# Fitting a minibinder to a glyoxalase-family protein

The surface our binder covers is a patch of strands and loops, with a short stretch of helix, where greasy side chains lie among charged ones. It belongs to a glyoxalase/bleomycin resistance protein/dioxygenase from Acidobacteriota.

Target sequence: MSDALTFFEIPTVDIDRAGRFYEEVLQVKLTSIESGGEPMRLFPAPAPFIQGALVYREEQKPSMGGTLVYLRLLGDVDAAIARVKPAGGSVIMPKMTLSGVPGEFFCLRDTEGNLVGVHGA

The starting design is a helical minibinder of 94 residues: SFDFDIDALRAFADDPEADYSLADWRAIGRSLLGLLAYLEEAGKPPDPDDQENIRNLGTAIVEADDEELEDLMELPGRRAAVVRAAVDQYDAAQ

Co-folded model of the target and the binder:
Amino acid sequence: MSDALTFFEIPTVDIDRAGRFYEEVLQVKLTSIESGGEPMRLFPAPAPFIQGALVYREEQKPSMGGTLVYLRLLGDVDAAIARVKPAGGSVIMPKMTLSGVPGEFFCLRDTEGNLVGVHGA
Amino acid sequence: SFDFDIDALRAFADDPEADYSLADWRAIGRSLLGLLAYLEEAGKPPDPDDQENIRNLGTAIVEADDEELEDLMELPGRRAAVVRAAVDQYDAAQ
């Protein structure tokens, strides 16, 4: 058994604003670090879970296109949906299920302009 | 009786990228819920995942304010699949 994904990055314009958005919507704390002089905000990833980060790089811009990642939600999906608009984002796809995949998911546009999924299992 | 416009739902499923107004979108939402109620009363509900997705989409549309509805209209393709599932179940029930 192998994973197709080992790390993900979500681009930002204002990494502090983005950090507050995801902390509020997902009810998690992000860890601030620098890598090669570039700021990063790490999502919680207790072993063996896949880690990812919010990043700021001049040449890596937020977009509604491209790869769509679904972030893990350990809480109630309806509650997370309700937190999106007050936190500064938009709900783009309402709560849905997919045959053969446990749990529910939705899609949002974050404060930076990224399309991001959220999956609560 | 149940209130839904099957021709409008079929048209959206066939051409989700057409230029829909907020009023059009609200009518789609009401029709989804009306059609779902019709299928449930007839004892011919869609598969459980489709049934839940149709209910969630219809409810989200009907309950949205104008700003929220504009956001829901941004990516019509996946929504077309949900509407198609409803239309297909209706057609199978005839």

Binder helix 3 follows the target loop from P94 to S99. Helix 4 and its flanking loops bring acidic residues to target K85 and R109, while helix 5 lies over target I92 and M93.

All structures here are predicted, and every verdict on binding is computed from them, not measured. Each step is compared with the current lead, initially the starting design, and the lead changes only where stated. Replacements are always in the binder; target residues are marked as such.

## Step 1: D47E/R78I

Problem: Loop residue D47 has no steady contact, while R78 in helix 5 hydrogen-bonds to target Y70 and rests on target M93. What happens with D47E/R78I?

Solution: The pair is predicted to be harmless, but no better. E47 stays clear of the target, and I78 keeps the M93 contact without the hydrogen bond, suggesting that bond is dispensable.

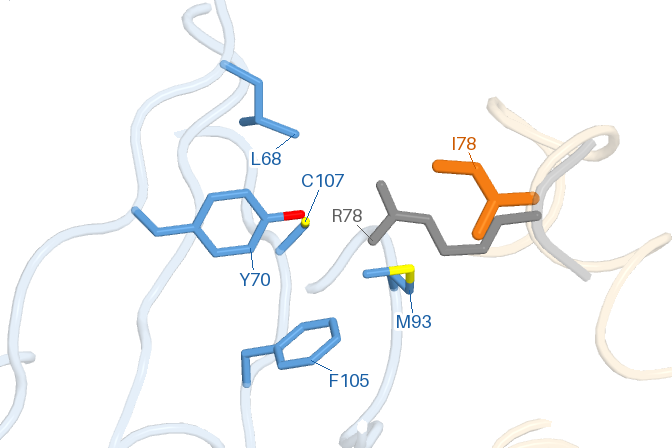
R78I near target Y70 and M93, with the old side chain gray, the new one orange and target residues blue. The close-ups each come from a single predicted structure, whose polar contacts are dashed; the discussion ignores those that don't recur across predictions.

## Step 2: E52R/E74D

Problem: E52 in helix 3 sits near the like-charged target E104, and loop residue E74 forms a salt bridge with target R109. How does E52R/E74D fare?

Solution: It is a poorer predicted binder. R52 only grazes target T97, D74 keeps the bridge, and binder D49 slips off target S99. Any relief from repulsion seems outweighed, perhaps by a less comfortable fit.

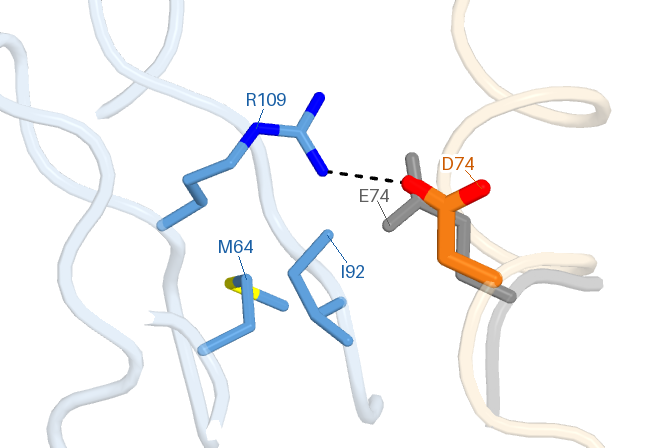
E74D with target M64, I92 and R109.

## Step 3: E52L/E74N

Problem: What if the same glutamates, beside target E104 and R109, become uncharged through E52L/E74N?

Solution: This is predicted to impair binding severely. L52 rests on target T97, but N74 cannot form the salt bridge. Binder D71 gains contact with target I92, while binder D49, N56 and E67 each lose an interaction, hinting at a wider shift.

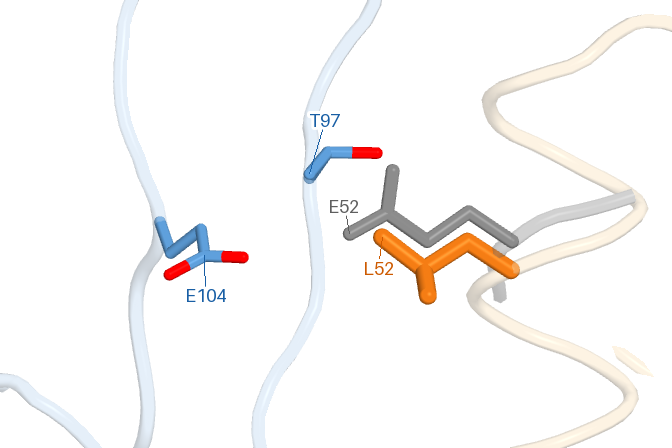
E52L with target T97 and E104.

## Step 4: D49S/G77E

Problem: D49 in helix 3 hydrogen-bonds to target T97 and lies against target S99; G77 in helix 5 has no steady partner. What does D49S/G77E do?

Solution: It is predicted to improve binding and becomes the current lead. S49 keeps the aspartate's contacts, E77 makes no lasting ones, and binder R78 lets go of target Y70. The contacts don't explain the gain. Serine may be easier to bury than a charge, or glutamate may steady the helix better than glycine.

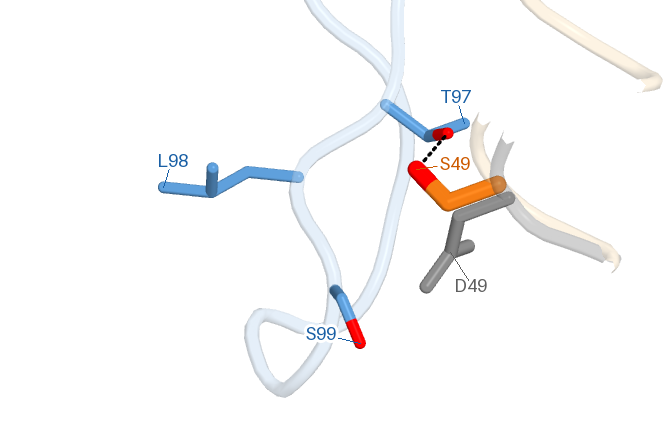
D49S with target T97, L98 and S99.

## Step 5: D65S/E68D

Problem: Loop residue D65 and helix 4 residue E68 form salt bridges with target K85, and E68 also lies against it. What follows from D65S/E68D?

Solution: The pair is predicted to be harmful. S65 hardly reaches the lysine, D68 keeps its bridge but not its packing, and binder L72 leaves target P94. Both charge and reach may matter here.

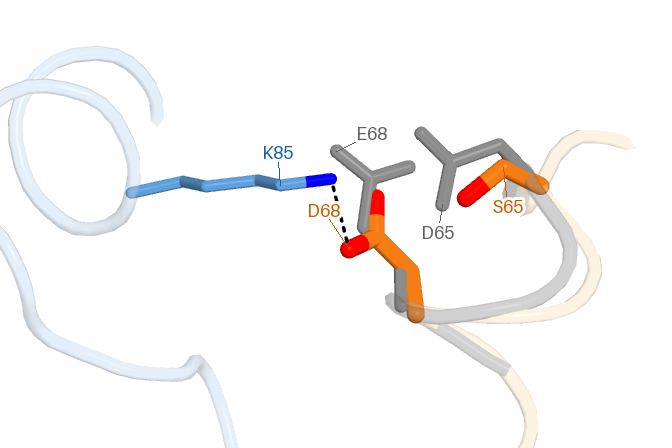
D65S/E68D with target K85.

## Step 6: E74R/R78Y

Problem: E74 pairs with target R109, and R78 rests on target M93. What is the effect of E74R/R78Y?

Solution: The result is a far poorer predicted binder. Y78 touches target M93 and M96, but R74 puts a positive charge beside R109. Turning attraction into repulsion plausibly outweighs the added packing.

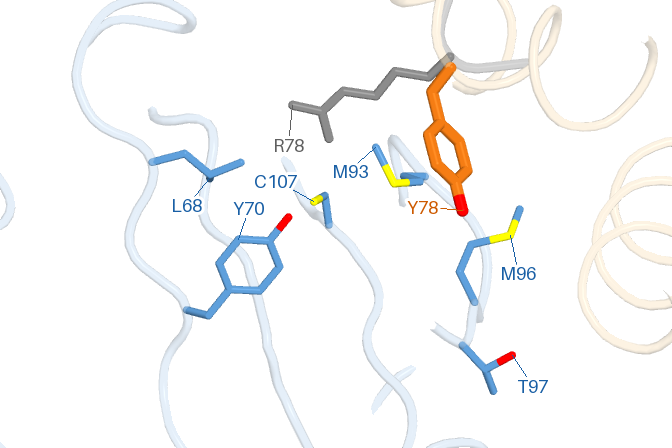
R78Y with target Y70, M93 and M96.

## Step 7: A23E/A80G

Problem: Neither A23 in helix 2 nor A80 in helix 5 steadily touches the target. Does A23E/A80G make a difference?

Solution: It is predicted to be tolerated, with no real gain. Neither new residue engages the target, which probably explains the indifference.

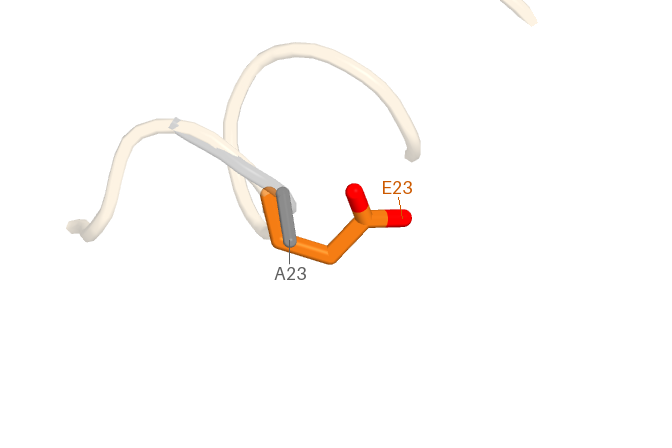
A23E, with no target residue close enough to draw.

## Step 8: N56G/E74M

Problem: N56 in helix 3 lies against target K95 and hydrogen-bonds to its backbone, while E74 pairs with target R109. How does N56G/E74M perform?

Solution: It is predicted to be very damaging, and the binder can no longer be placed reliably. Glycine has no side chain to bond with and methionine has no charge, so anchors are probably lost in separate regions.

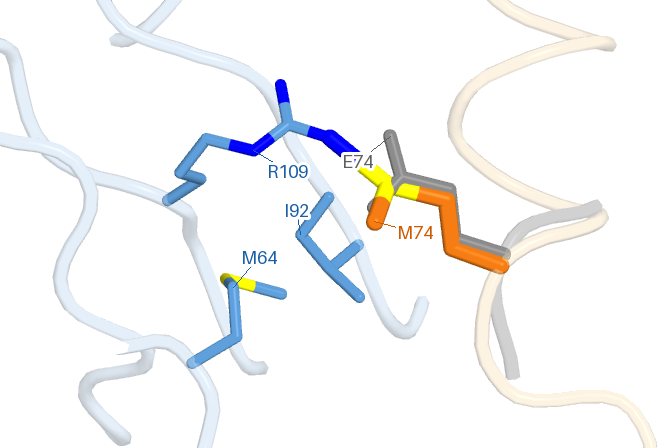
E74M with target M64, I92 and R109.

## Step 9: D65F/D71Q

Problem: D65 pairs with target K85. D71 in helix 4 pairs with target R109 and nestles against target S90, hydrogen-bonding to it. What comes of D65F/D71Q?

Solution: Predicted binding is badly impaired, and no trustworthy arrangement emerges. Neither new residue is acidic, which likely weakens the hold on both positive target side chains.

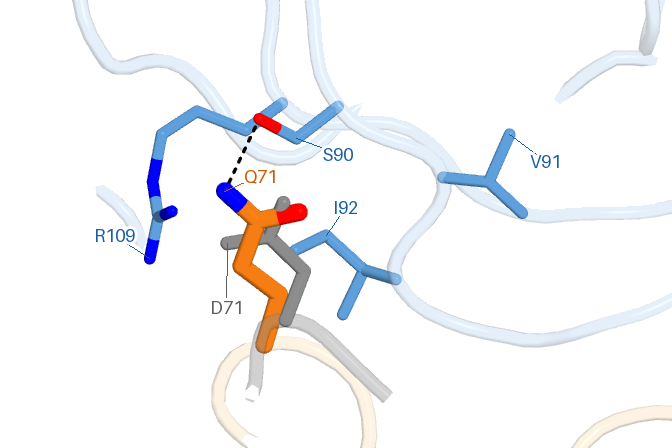
D71Q with target S90, I92 and R109.

## Step 10: N53E/E67W

Problem: N53 in helix 3 rests on target M96 and hydrogen-bonds to the backbone and side chain of target T97. E67 in helix 4 pairs with target K85. What about N53E/E67W?

Solution: This is predicted to be very harmful, leaving the binder's position uncertain. Glutamate cannot donate hydrogen bonds as asparagine does, and tryptophan cannot form a salt bridge; either could be responsible.

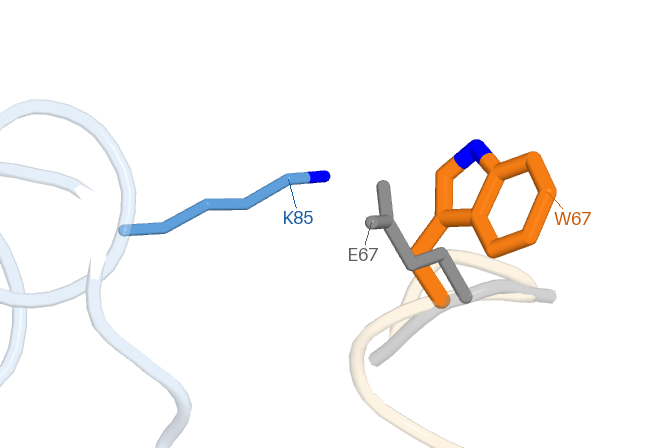
E67W near target K85, with the variant laid onto the earlier design's pose.

## Step 11: N53H/R78L

Problem: With N53 at target M96 and T97, and R78 on target M93, where does N53H/R78L lead?

Solution: It gives a much poorer predicted binder, with no dependable placement. Since isoleucine was tolerated at 78, suspicion falls on histidine, whose ring may not reproduce asparagine's bonding geometry.

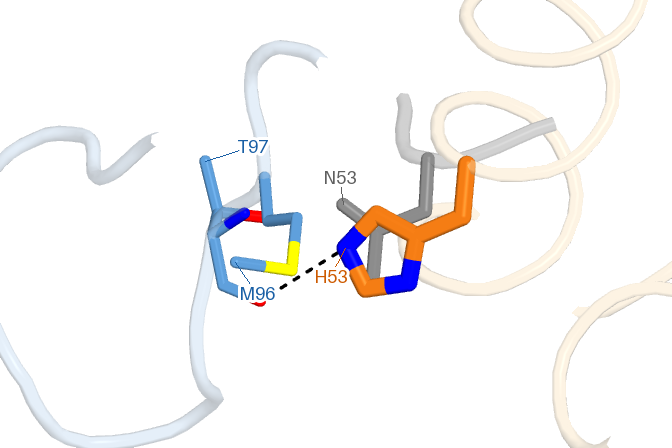
N53H with target M96 and T97.

## Step 12: E52K/E74L

Problem: In the current lead, E52 touches target T97 near target E104, and E74 pairs with target R109. What does E52K/E74L bring?

Solution: The pair is predicted to impair binding. K52 only brushes T97 and finds no bridge to E104, while L74 skims target I92 and R109. A salt bridge seems to be given up for little return.

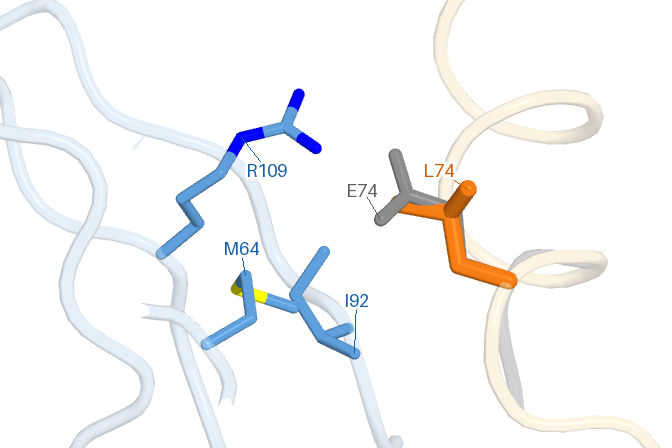
E74L with target M64, I92 and R109.

## Step 13: D47E/R79K

Problem: D47 has no steady partner, while R79 in helix 5 hydrogen-bonds to the backbone of target I92 and rests on target M93. How does D47E/R79K compare?

Solution: It is predicted to be highly advantageous and becomes the current lead. K79 keeps the arginine's contacts, E47 still has none, and binder V82 eases away from target M96. These contacts don't account for the gain. D47E was part of the neutral pair in step 1, so the slimmer lysine may be responsible, but it is not tested alone.

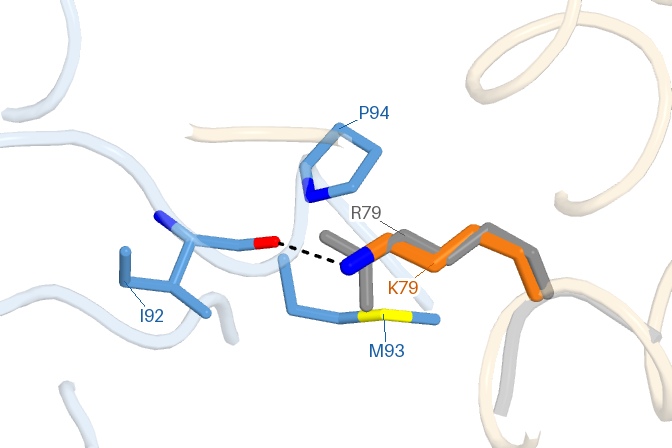
R79K with target I92, M93 and P94.

## Step 14: N53I/L72D

Problem: N53 hydrogen-bonds to target T97, and L72 in helix 4 lies against target P94. What happens with N53I/L72D?

Solution: It is predicted to be severely damaging, and the modelled complex is unreliable. Polarity is probably mismatched at both sites, with a hydrocarbon facing hydrogen-bonding groups and a charge facing proline's nonpolar ring.

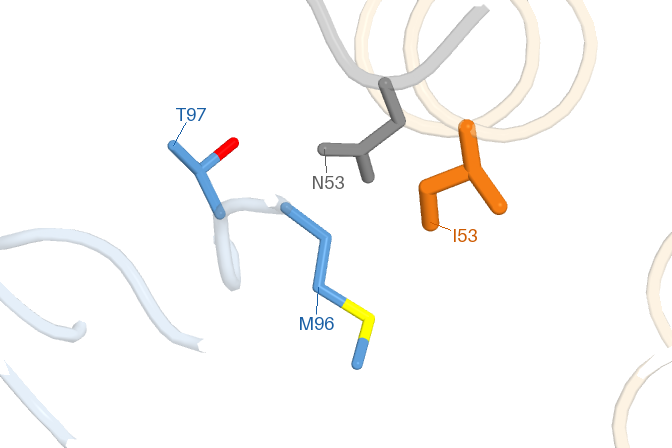
N53I with target M96 and T97.

## Step 15: L57R/D65F

Problem: L57 in helix 3 also rests on target P94, while D65 pairs with target K85. How does L57R/D65F do?

Solution: This is a far poorer predicted binder, without a convincing position on the target. Arginine likely suits the proline poorly, and phenylalanine offers the lysine no countercharge.

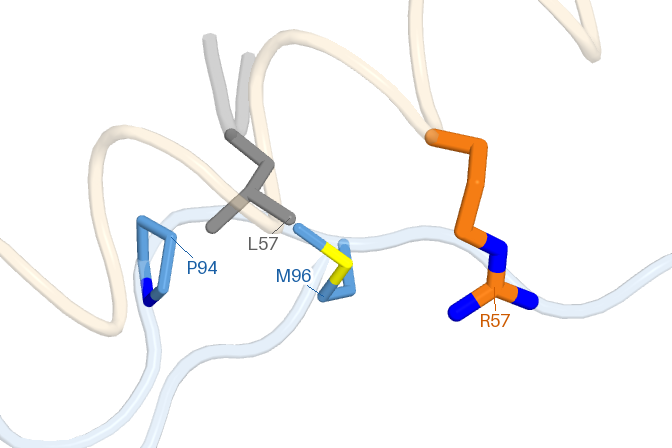
L57R near target P94 and M96, with the variant laid onto the earlier design's pose.

## Step 16: N53E/L75V

Problem: N53 engages target M96 and T97, and loop residue L75 sits against target I92 and L115. What results from N53E/L75V?

Solution: The pair is predicted to impair binding greatly. E53 still touches M96 but no longer bonds to T97. Binder E52 picks up a hydrogen bond there, while binder S49 loses target T97 and S99. The shorter V75 only skims target M64 and I92, so both regions appear to loosen.

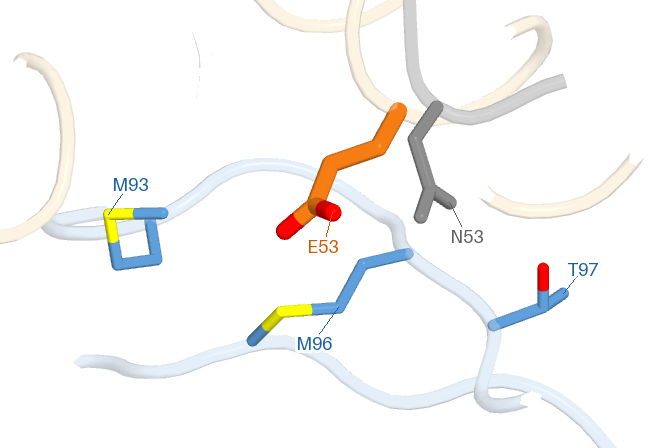
N53E with target M93, M96 and T97.

## Step 17: N56A/L57F

Problem: N56 bonds to the backbone of target K95, and its neighbor L57 covers target P94. What does N56A/L57F change?

Solution: It is predicted to be very harmful. F57 still meets P94, but A56 makes only glancing contact, and binder E52 withdraws from target T97 and E104. The missing hydrogen bond may be the cause, or the larger ring may displace the helix.

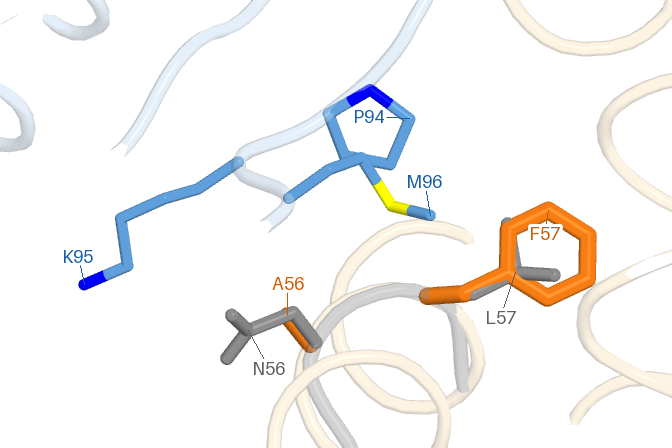
N56A/L57F with target P94, K95 and M96.

## Step 18: D65G/V82S

Problem: D65 pairs with target K85, and V82 in helix 5 lightly touches target M93 and M96. What is the verdict on D65G/V82S?

Solution: The variant is a poorer predicted binder. G65 has no steady contact and S82 just brushes M96. As V82 was already marginal, the lost salt bridge is the likelier cause.

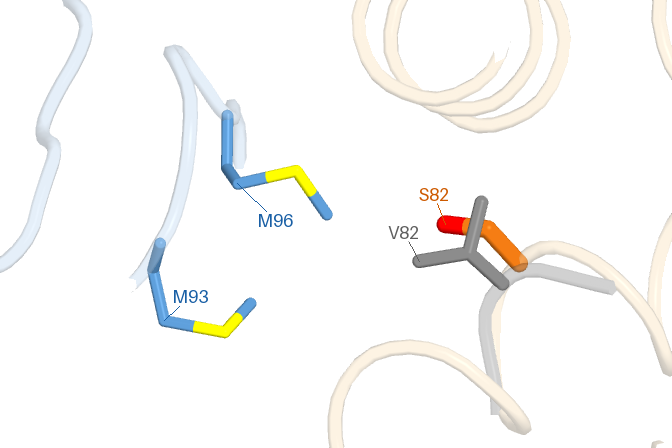
V82S with target M93 and M96.

## Step 19: N53I/R78I

Problem: N53 bonds to target T97 beside M96, and R78 rests on target M93. How does N53I/R78I turn out?

Solution: It is predicted to be highly damaging. I78 keeps its contact, and I53 spreads over target M93, P94 and M96 without bonding to T97. Binder S49 detaches from the loop, although binder E52 gains a hydrogen bond to T97 and N56 meets P94. Given step 1, N53I is the likelier culprit: extra greasy contact apparently cannot replace asparagine's hydrogen bonds.

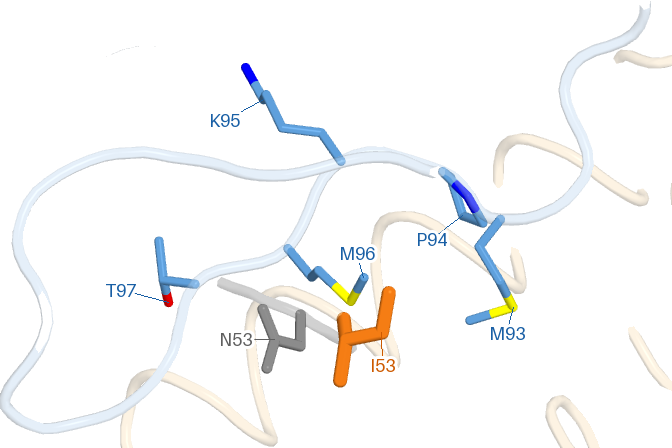
N53I with target M93, P94, M96 and T97.

## What this target wants

The best design comes from step 13 and carries D47E/D49S/G77E/R79K. It is a far better predicted binder than the start, with a confidently modelled interface.

Final sequence: SFDFDIDALRAFADDPEADYSLADWRAIGRSLLGLLAYLEEAGKPPEPSDQENIRNLGTAIVEADDEELEDLMELPERKAAVVRAAVDQYDAAQ

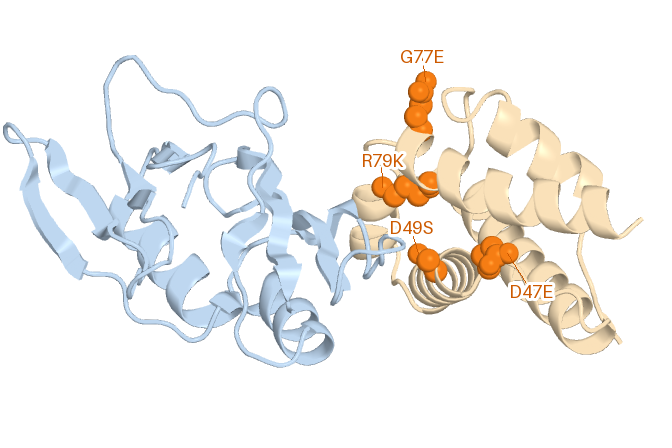
The final complex, with the target pale blue, the binder pale orange and side chains that differ from the start as orange spheres.

Replacements came in pairs, so individual roles remain inferences. Along the target loop from K95 to S99, the predictions favor compact, neutral hydrogen-bonding side chains: binder S49, N53 and N56. Every variant that replaced either asparagine fared much worse.

They favor acids opposite the target's positive charges, with binder D65, E67 and E68 around K85, and binder D71 and E74 at R109. Between these polar regions they favor aliphatic packing, with binder L57, A60 and L72 on target P94, and L75 on target I92 and L115. The best design has lysine at 79, bonding to the target I92 backbone, while 78 accepts arginine or isoleucine against target M93.

The predictions argue against shortening or neutralizing those acids, placing a positive charge beside target R109, putting charges against target P94, and trading the asparagines' hydrogen bonds for hydrophobic bulk.